The chemical problem at this site is how to cover exposed hydrophobic side chains while satisfying the polar groups threaded between them. The target is a PemK/MazF family toxin from a type II toxin-antitoxin system of Lactobacillaceae, and the binder is a three-helix, 63-residue miniprotein. All structures and binding effects here are computed, not measured.

Target sequence: MVTPKQGDLIFIDAEPHAGHEEVGHRPQSGHIRRPMVVLSNDGYNQAMGMIIGMPITSKVKHDHRIYVPVDDHASGISGSIITFQLPNYDFDARHGEIAGHVSASMLNELISRAKTIF

Starting binder: MSKYKEPTKEEYAKMNEFTDSIVEIVETTGLSPEKARDKLLSTLNPKELKVFKLMQLIIHEVL

The two are predicted to dock like this:
């Protein structure tokens, strides 16, 4: 079992078919992968099997009150981090994959943004 | 310190709806993220507000 760490850049299966809407059924579409940055701490991720993170859109976004640019050459993840979307996902159920890690300064900024609004 | 209880599946789904709504409000109205959060809060019934408060507790404890 692979457990992500705080600040990891990950890929997960895209909603809309996460198990929140289905009783006794599983979605069949699992080919769309969405990048995210993990913000939940290592203890939460390990103990719960869940992560809280911010999704990344490949589109260029200009409203820097919401969007923080990311360009991680090692993983190839680039785009805009959506800093006030904080979904809580089952990492294993969404077939999560660790692809990279953000800088410490970026991680601190993302956490600060979330805690300021929530 | 006391720990929160694990949210139900329904509560997790509701929390995800809340965070999606804040971004949508900012983009459609031009309000600041703080004011968009306040606008969302003004629309919540008592049960939904309880779930929002649980989400706040989780975010502050685990991030």
């Amino acid at each position: 079992m692979v457990t992500p760490k705080q600040g990891d850049l990950i890929f997960i299966d895209a909603e809309p078919h996460a198990g929140h809407e289905e009783v006794g059924h599983r979605p069949q579409s699992g080919h769309i992968r969405r990048p995210m940055v993990v913000l939940s701490n290592d203890g939460y991720n390990q103990a719960m099997g869940m992560i809280i993170g911010m999704p990344i859109t490949s589109k260029v976004k200009h409203d820097h009150r919401i969007y923080v640019p990311v360009d991680d050459h090692a993983s190839g993840i680039s785009g805009s981090i959506i800093t006030f979307q904080l979904p809580n996902y089952d990492f294993d159920a969404r077939h999560g994959e660790i692809a990279g890690h953000v800088s410490a300064s970026m991680l601190n900024e993302l956490i600060s943004r979330a805690k300021t609004i929530f | 310190m006391s720990k929160y209880k694990e949210p139900t599946k329904e509560e997790y789904a509701k929390m995800n709806e809340f965070t999606d709504s804040i971004v949508e409000i900012v983009e459609t109205t031009g309000l600041s993220p703080e004011k968009a959060r306040d606008k969302l809060l003004s629309t919540l019934n008592p049960k939904e507000l309880k779930v929002f408060k649980l989400m706040q507790l989780i975010i502050h404890e685990v991030l």

Each candidate edits the parent sequence, meaning the best binder so far, and is compared with it.

## Candidate 1

Binding-wise, the K14L, I59V, H60K variant is predicted to be impaired. In helix 3, the binder's His60 rests against target Lys115 and Phe118, whereas lysine finds no steady partner, perhaps repelled by Lys115. Val59 still reaches Phe118 and adds Lys115, and binder position 14 makes no lasting contact either way. The parent stays.

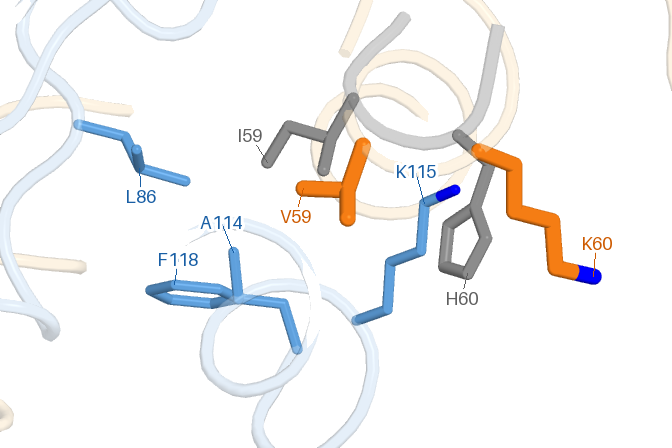
I59V and H60K near target Lys115 and Phe118, with old side chains gray, new ones orange and target residues blue. The close-ups each come from a single predicted structure, whose polar contacts are dashed; the text goes by what most predictions agree on, which may be fewer bonds.

## Candidate 2

Consider S32P, P33K and V62M: predicted affinity falls sharply. Replacing the binder's Pro33, in helix 2, with lysine keeps target Phe84 and Ile117 but loses Arg65, which binder position 32 also stops brushing. Met62 preserves valine's contacts. A charge beside hydrophobic side chains may be costly, though no edit is isolated.

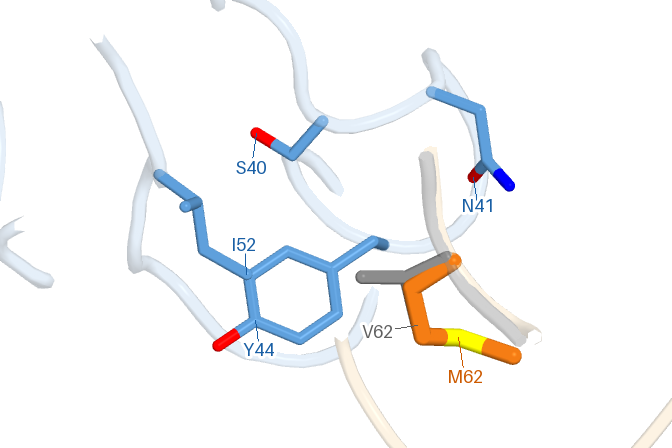
V62M beside target Asn41, Tyr44 and Ile52.

## Candidate 3

Were the binder to take on K5L, T19H and R37Y, the expected result would be better binding. In helix 1, His19 keeps threonine's hydrogen bond to the target's Leu86 backbone, adds one to Gln85 through its own backbone, and reaches Pro87. The binder's Tyr37 trades arginine's bond to the target's Ile117 backbone for one to the Phe84 backbone, and packs against Ile117 and Phe118. Binder Leu5 grazes target Met48, while neighboring Tyr4 settles onto target Tyr44. Broader packing plausibly helps, and all three edits carry forward.

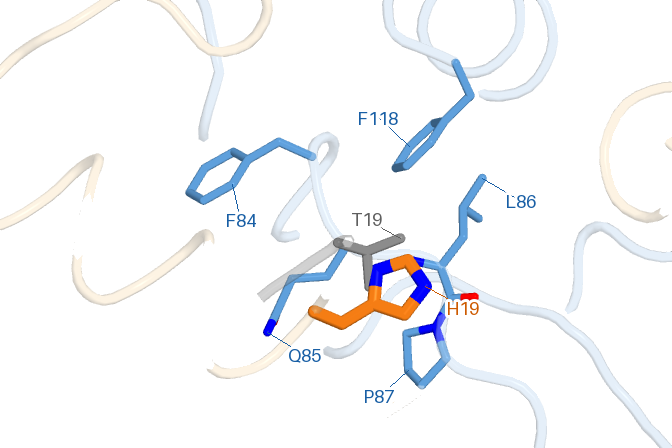
T19H among target Gln85, Leu86, Pro87 and Phe118.

## Candidate 4

According to the prediction, P33V, E61Q and V62K make the binder much worse at holding the target. No reliable complex emerges, so the new contacts are unknown. In the parent, Pro33 sits on target Ile66, Phe84 and Ile117, and Val62 on target Ser40 and Tyr44. Both are plausible casualties, whereas binder Glu61 only skims target Asn41.

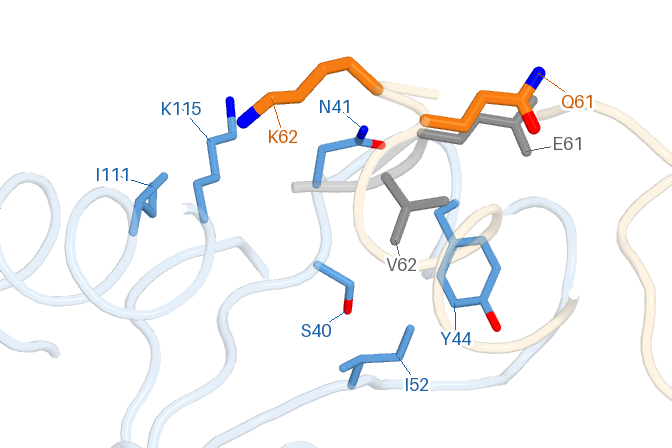
V62K and E61Q laid onto the parent's pose, near target Asn41 and Tyr44.

## Candidate 5

Together, H19I, P33M and I59L are likely very detrimental to binding, and the placement is again uncertain. Isoleucine cannot make the side-chain hydrogen bond that binder His19 gives the target's Leu86 backbone. The other edits reshape hydrophobic contacts near target Phe84 and Phe118, so the cause remains open.

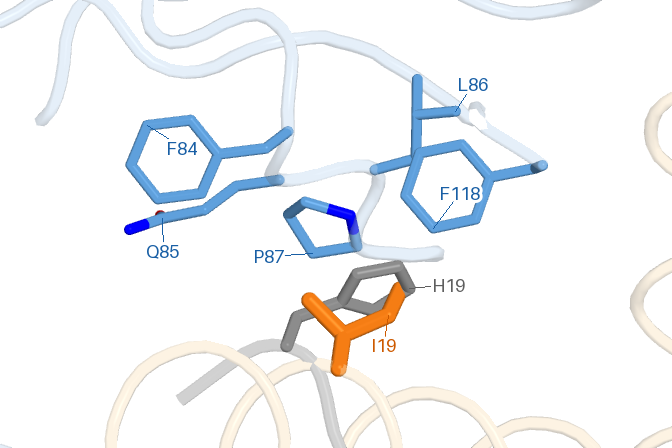
H19I beside target Gln85, Leu86 and Pro87.

## Candidate 6

The computed effect of Y4R, E6D and N16G on binding is negative. Tyr4, in the binder's N-terminal loop, lies across target Gly43, Tyr44, Ala47 and Met48, and arginine holds none of them. Binder Gly16 gives up asparagine's hydrogen bond to the target's Asn88 backbone, while Asp6 retains target Met48. Losing two anchors probably explains the decline.

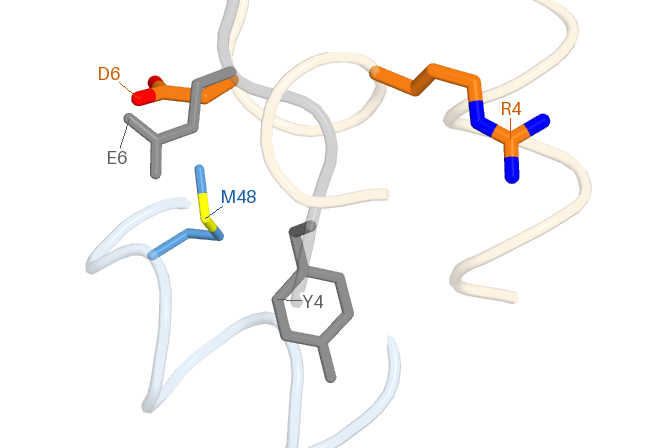
Y4R and E6D near target Met48, with the old binder laid onto the new pose.

## Candidate 7

For binding, the E6R, Y37N, L63E variant is predicted to be severely impaired, with no dependable pose. Glutamate replaces the terminal leucine that touches target Leu39, and asparagine may be too short to reach the target backbone as binder Tyr37 does. The charge also reverses beside target Met48.

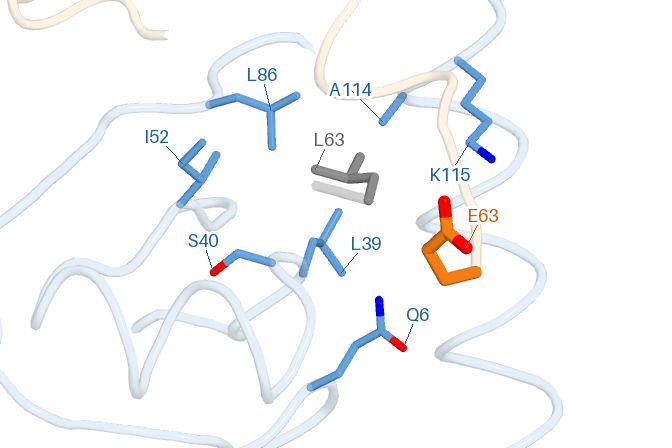
L63E laid onto the parent's pose, near target Leu39, Ile52 and Lys115.

## Candidate 8

Consider E24D and E34I: predicted affinity rises. Neither original glutamate holds the target steadily, nor does the new Asp24. Ile34, in binder helix 2, lightly touches target Thr116 and Ile117, and binder Leu63 gains target Lys115. A nonpolar neighbor may suit Ile117, although such faint contact explains little. Both edits join the parent sequence.

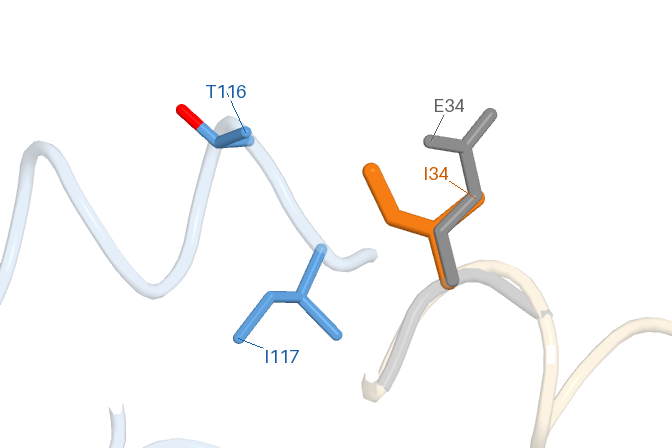
E34I beside target Thr116 and Ile117.

## Candidate 9

Were the binder to adopt E27R and I59M, a large loss of binding would be expected. Its Glu27, in helix 1, forms a salt bridge with target Lys61 and a hydrogen bond with Tyr67, and arginine forfeits both. Binder Met59 keeps target Leu86 and Phe118 and adds Ile52, though binder His60 slips off Phe118. The charge reversal is the likelier cause.

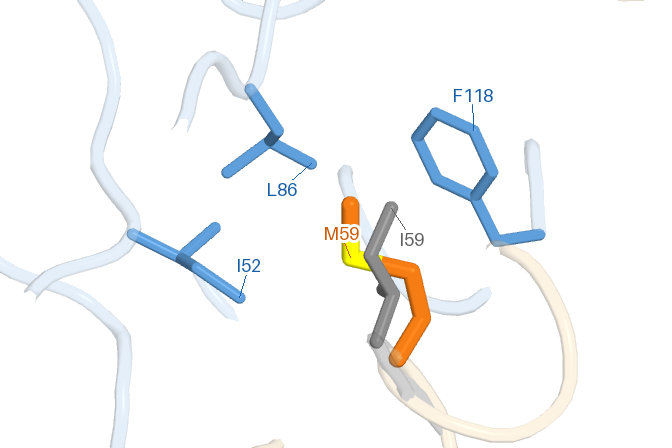
I59M among target Ile52, Leu86 and Phe118.

## Candidate 10

By the prediction, P7A, Y37R and P46E make the binder better at holding the target. Restored Arg37 bonds to the target's Ile117 backbone again, giving up tyrosine's packing and its bond to Phe84. Binder positions 7 and 46 stay out of contact. Elsewhere, binder Asp20 bonds to target Gln85 and binder Ile22 regains target Phe118, while binder His19 loses some contacts. These trades do not clearly explain the gain. All three edits are kept.

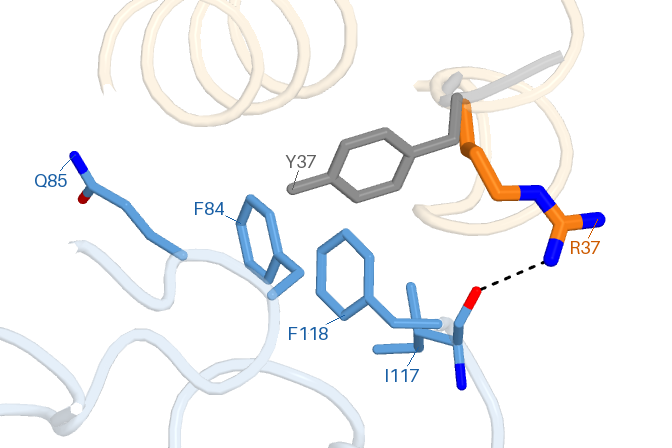
Y37R near target Phe84, Ile117 and Phe118.

## Candidate 11

H19T, I34P and H60K are likely to harm binding greatly. Binder Thr19 reproduces histidine's contacts, and Pro34 still meets target Ile117. However, binder Lys60 loses histidine's contact with target Lys115 and its bond to the Phe118 backbone. The extra proline may also distort helix 2, since binder Pro33 leaves target Ile66 and Ile117.

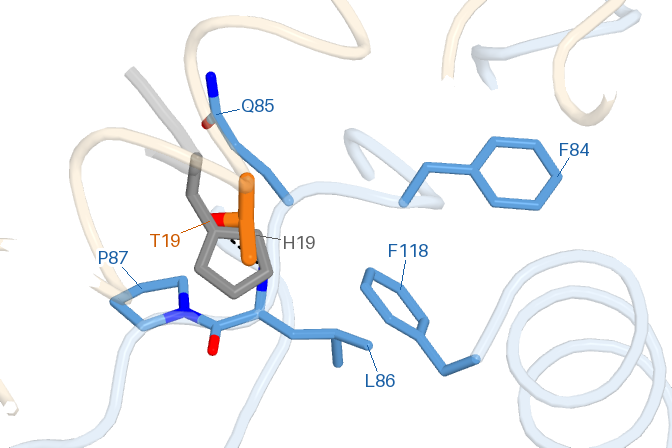
H19T beside target Gln85, Leu86 and Phe118.

## Candidate 12

The modelled effect of R37N, I59V and V62P on binding is strongly negative, and no trustworthy pose results. The backbone of binder Val62 hydrogen-bonds with target Asn41, and proline, lacking an amide hydrogen, could disrupt that pairing and the end of helix 3. The other edits shorten side chains that reach target Ile117 and Phe118.

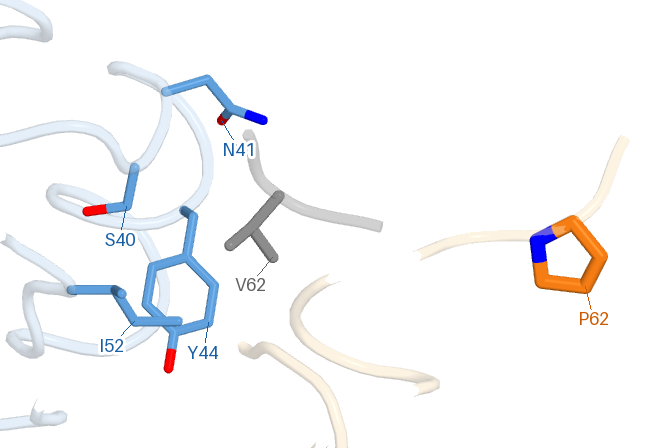
V62P laid onto the parent's pose, near target Ser40, Asn41 and Tyr44.

## Candidate 13

In binding terms, the E6M, I58A, V62F variant is predicted to be weaker. Binder Phe62 keeps the bonds to target Asn41 and contact with Tyr44, but loses Ser40 and Ile52, suggesting that compact valine fits better. Binder Met6 leaves target Met48, and Ala58 sheds light contacts with target Tyr44 and Asn88.

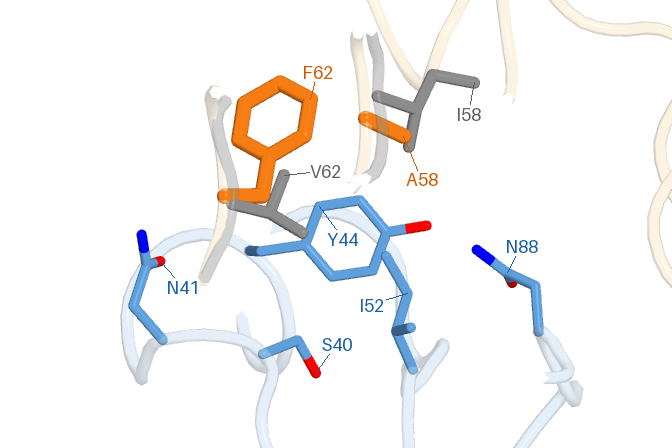
V62F and I58A near target Asn41, Tyr44 and Ile52.

## Candidate 14

Consider L5F and L63I: predicted affinity drops. Binder Phe5 grazes target Met48 just as leucine does, and Ile63 keeps target Leu39 while adding Ile111 and Lys115. The contacts do not explain this loss, and touching more residues need not mean fitting better.

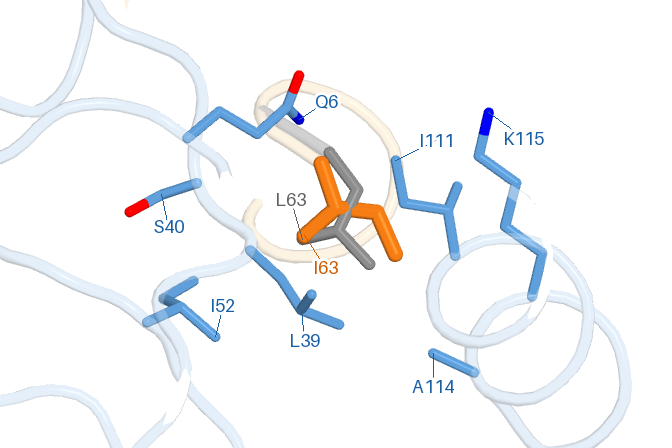
L63I among target Leu39, Ile111 and Lys115.

## Candidate 15

Were the binder to carry E27S, P33I and V62H, binding would be expected to weaken greatly. Its Ser27 holds neither target Lys61 nor Tyr67, and its His62, like phenylalanine, loses target Ser40 and Ile52. Binder Ile33 keeps proline's partners, so the visible damage lies mainly at the other two positions.

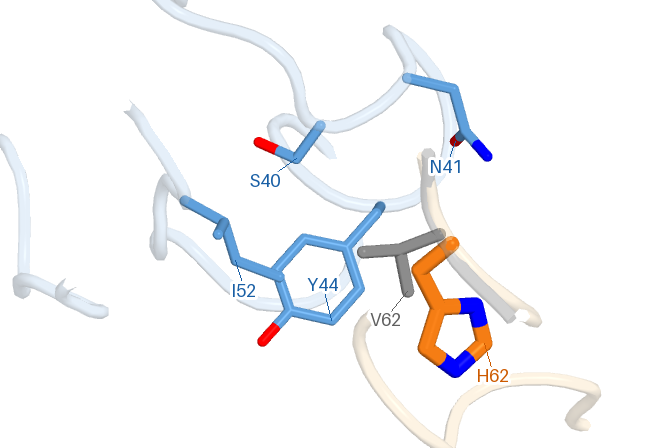
V62H beside target Ser40, Asn41, Tyr44 and Ile52.

## Candidate 16

The prediction is that H19T, V23M and P33G leave the binder much worse at holding the target. Binder Thr19 now contacts only target Leu86, without the hydrogen bond, and Gly33 scarcely meets target Ile66, Phe84 and Ile117. Binder Met23 retains target Phe84 and Gln85. Thinner packing and a more flexible helix 2 may both contribute.

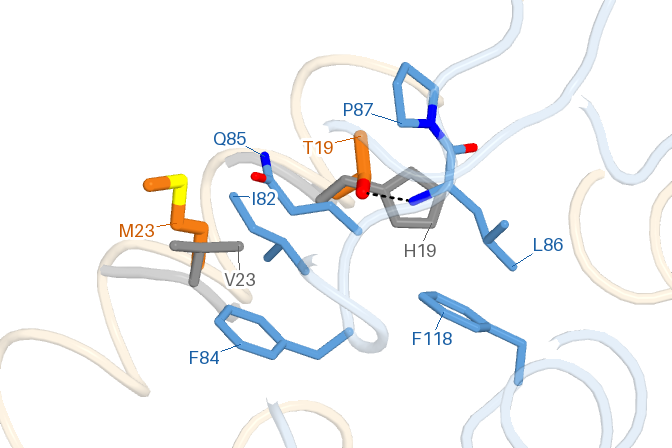
H19T and V23M near target Phe84, Gln85 and Leu86.

## Candidate 17

E27Q, H60L and L63K are likely highly detrimental to binding, leaving the binder without a credible placement. Glutamine removes the charge that pairs with target Lys61, leucine cannot replace histidine's bond to the target's Phe118 backbone, and lysine brings charge toward target Leu39. Any of these could matter.

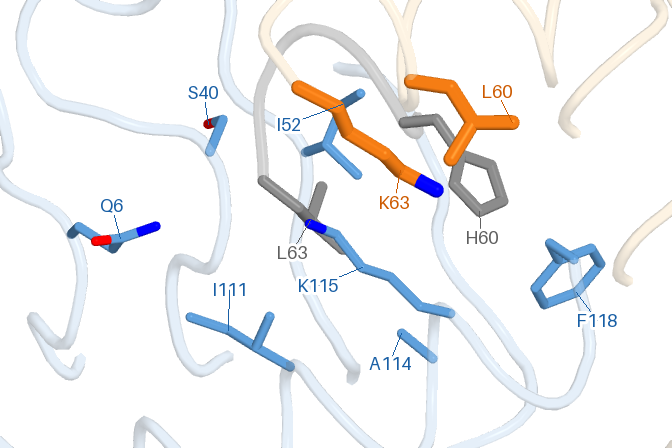
L63K and H60L laid onto the parent's pose, near target Lys115 and Phe118.

## Candidate 18

The predicted effect of N16W, H19N and P33M on binding is strongly negative. Binder Trp16 adds target Ile52 and shifts its hydrogen bond from the Asn88 backbone to that of Leu86. But binder Asn19 loses target Gln85 and Phe118, Met33 loses target Ile66, and binder Tyr4 lets go of part of its patch. The added bulk apparently does not compensate.

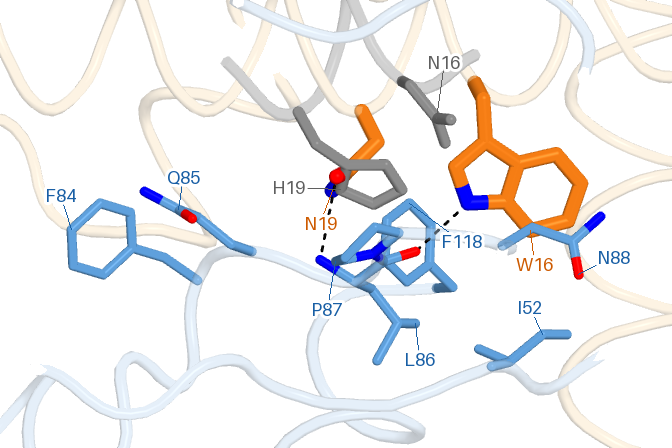
H19N and N16W near target Leu86, Pro87 and Asn88.

## What this target wants

The best design is candidate 10, predicted to bind far better than the start, with a confidently modelled interface. It carries K5L, P7A, T19H, E24D, E34I and P46E.

Final binder: MSKYLEATKEEYAKMNEFHDSIVDIVETTGLSPIKARDKLLSTLNEKELKVFKLMQLIIHEVL

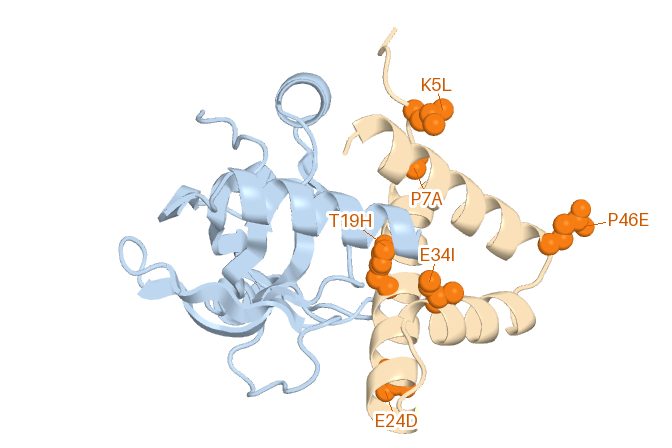
The final complex, with the target pale blue, the binder pale orange and side chains that differ from the start as orange spheres.

Because edits always come in groups, preferences at single positions are inferences. The predictions favor surrounding the target's terminal Phe118 with binder His19, Ile22, Met55, Ile59 and His60, the two histidines combining packing with hydrogen bonds to the target backbone. They favor binder Pro33 and Ile34 against target Ile117, an aromatic at binder position 4 over target Tyr44 and Met48, and compact Val62 and nonpolar Leu63 near target Asn41 and Leu39.

Among polar contacts, they favor binder Glu27 opposite target Lys61 and Tyr67, binder Asn16 at the target's Asn88 backbone, and a long hydrogen-bond donor at binder position 37, where arginine and tyrosine each appear in an improved candidate.

They argue against removing the binder's negative charge at 27, shortening 37 to asparagine, enlarging 62, or placing lysine at 60 or a charged side chain at 63. Every candidate that replaces Pro33 or His19 is also predicted to bind much worse, even when the replacement keeps the same partners.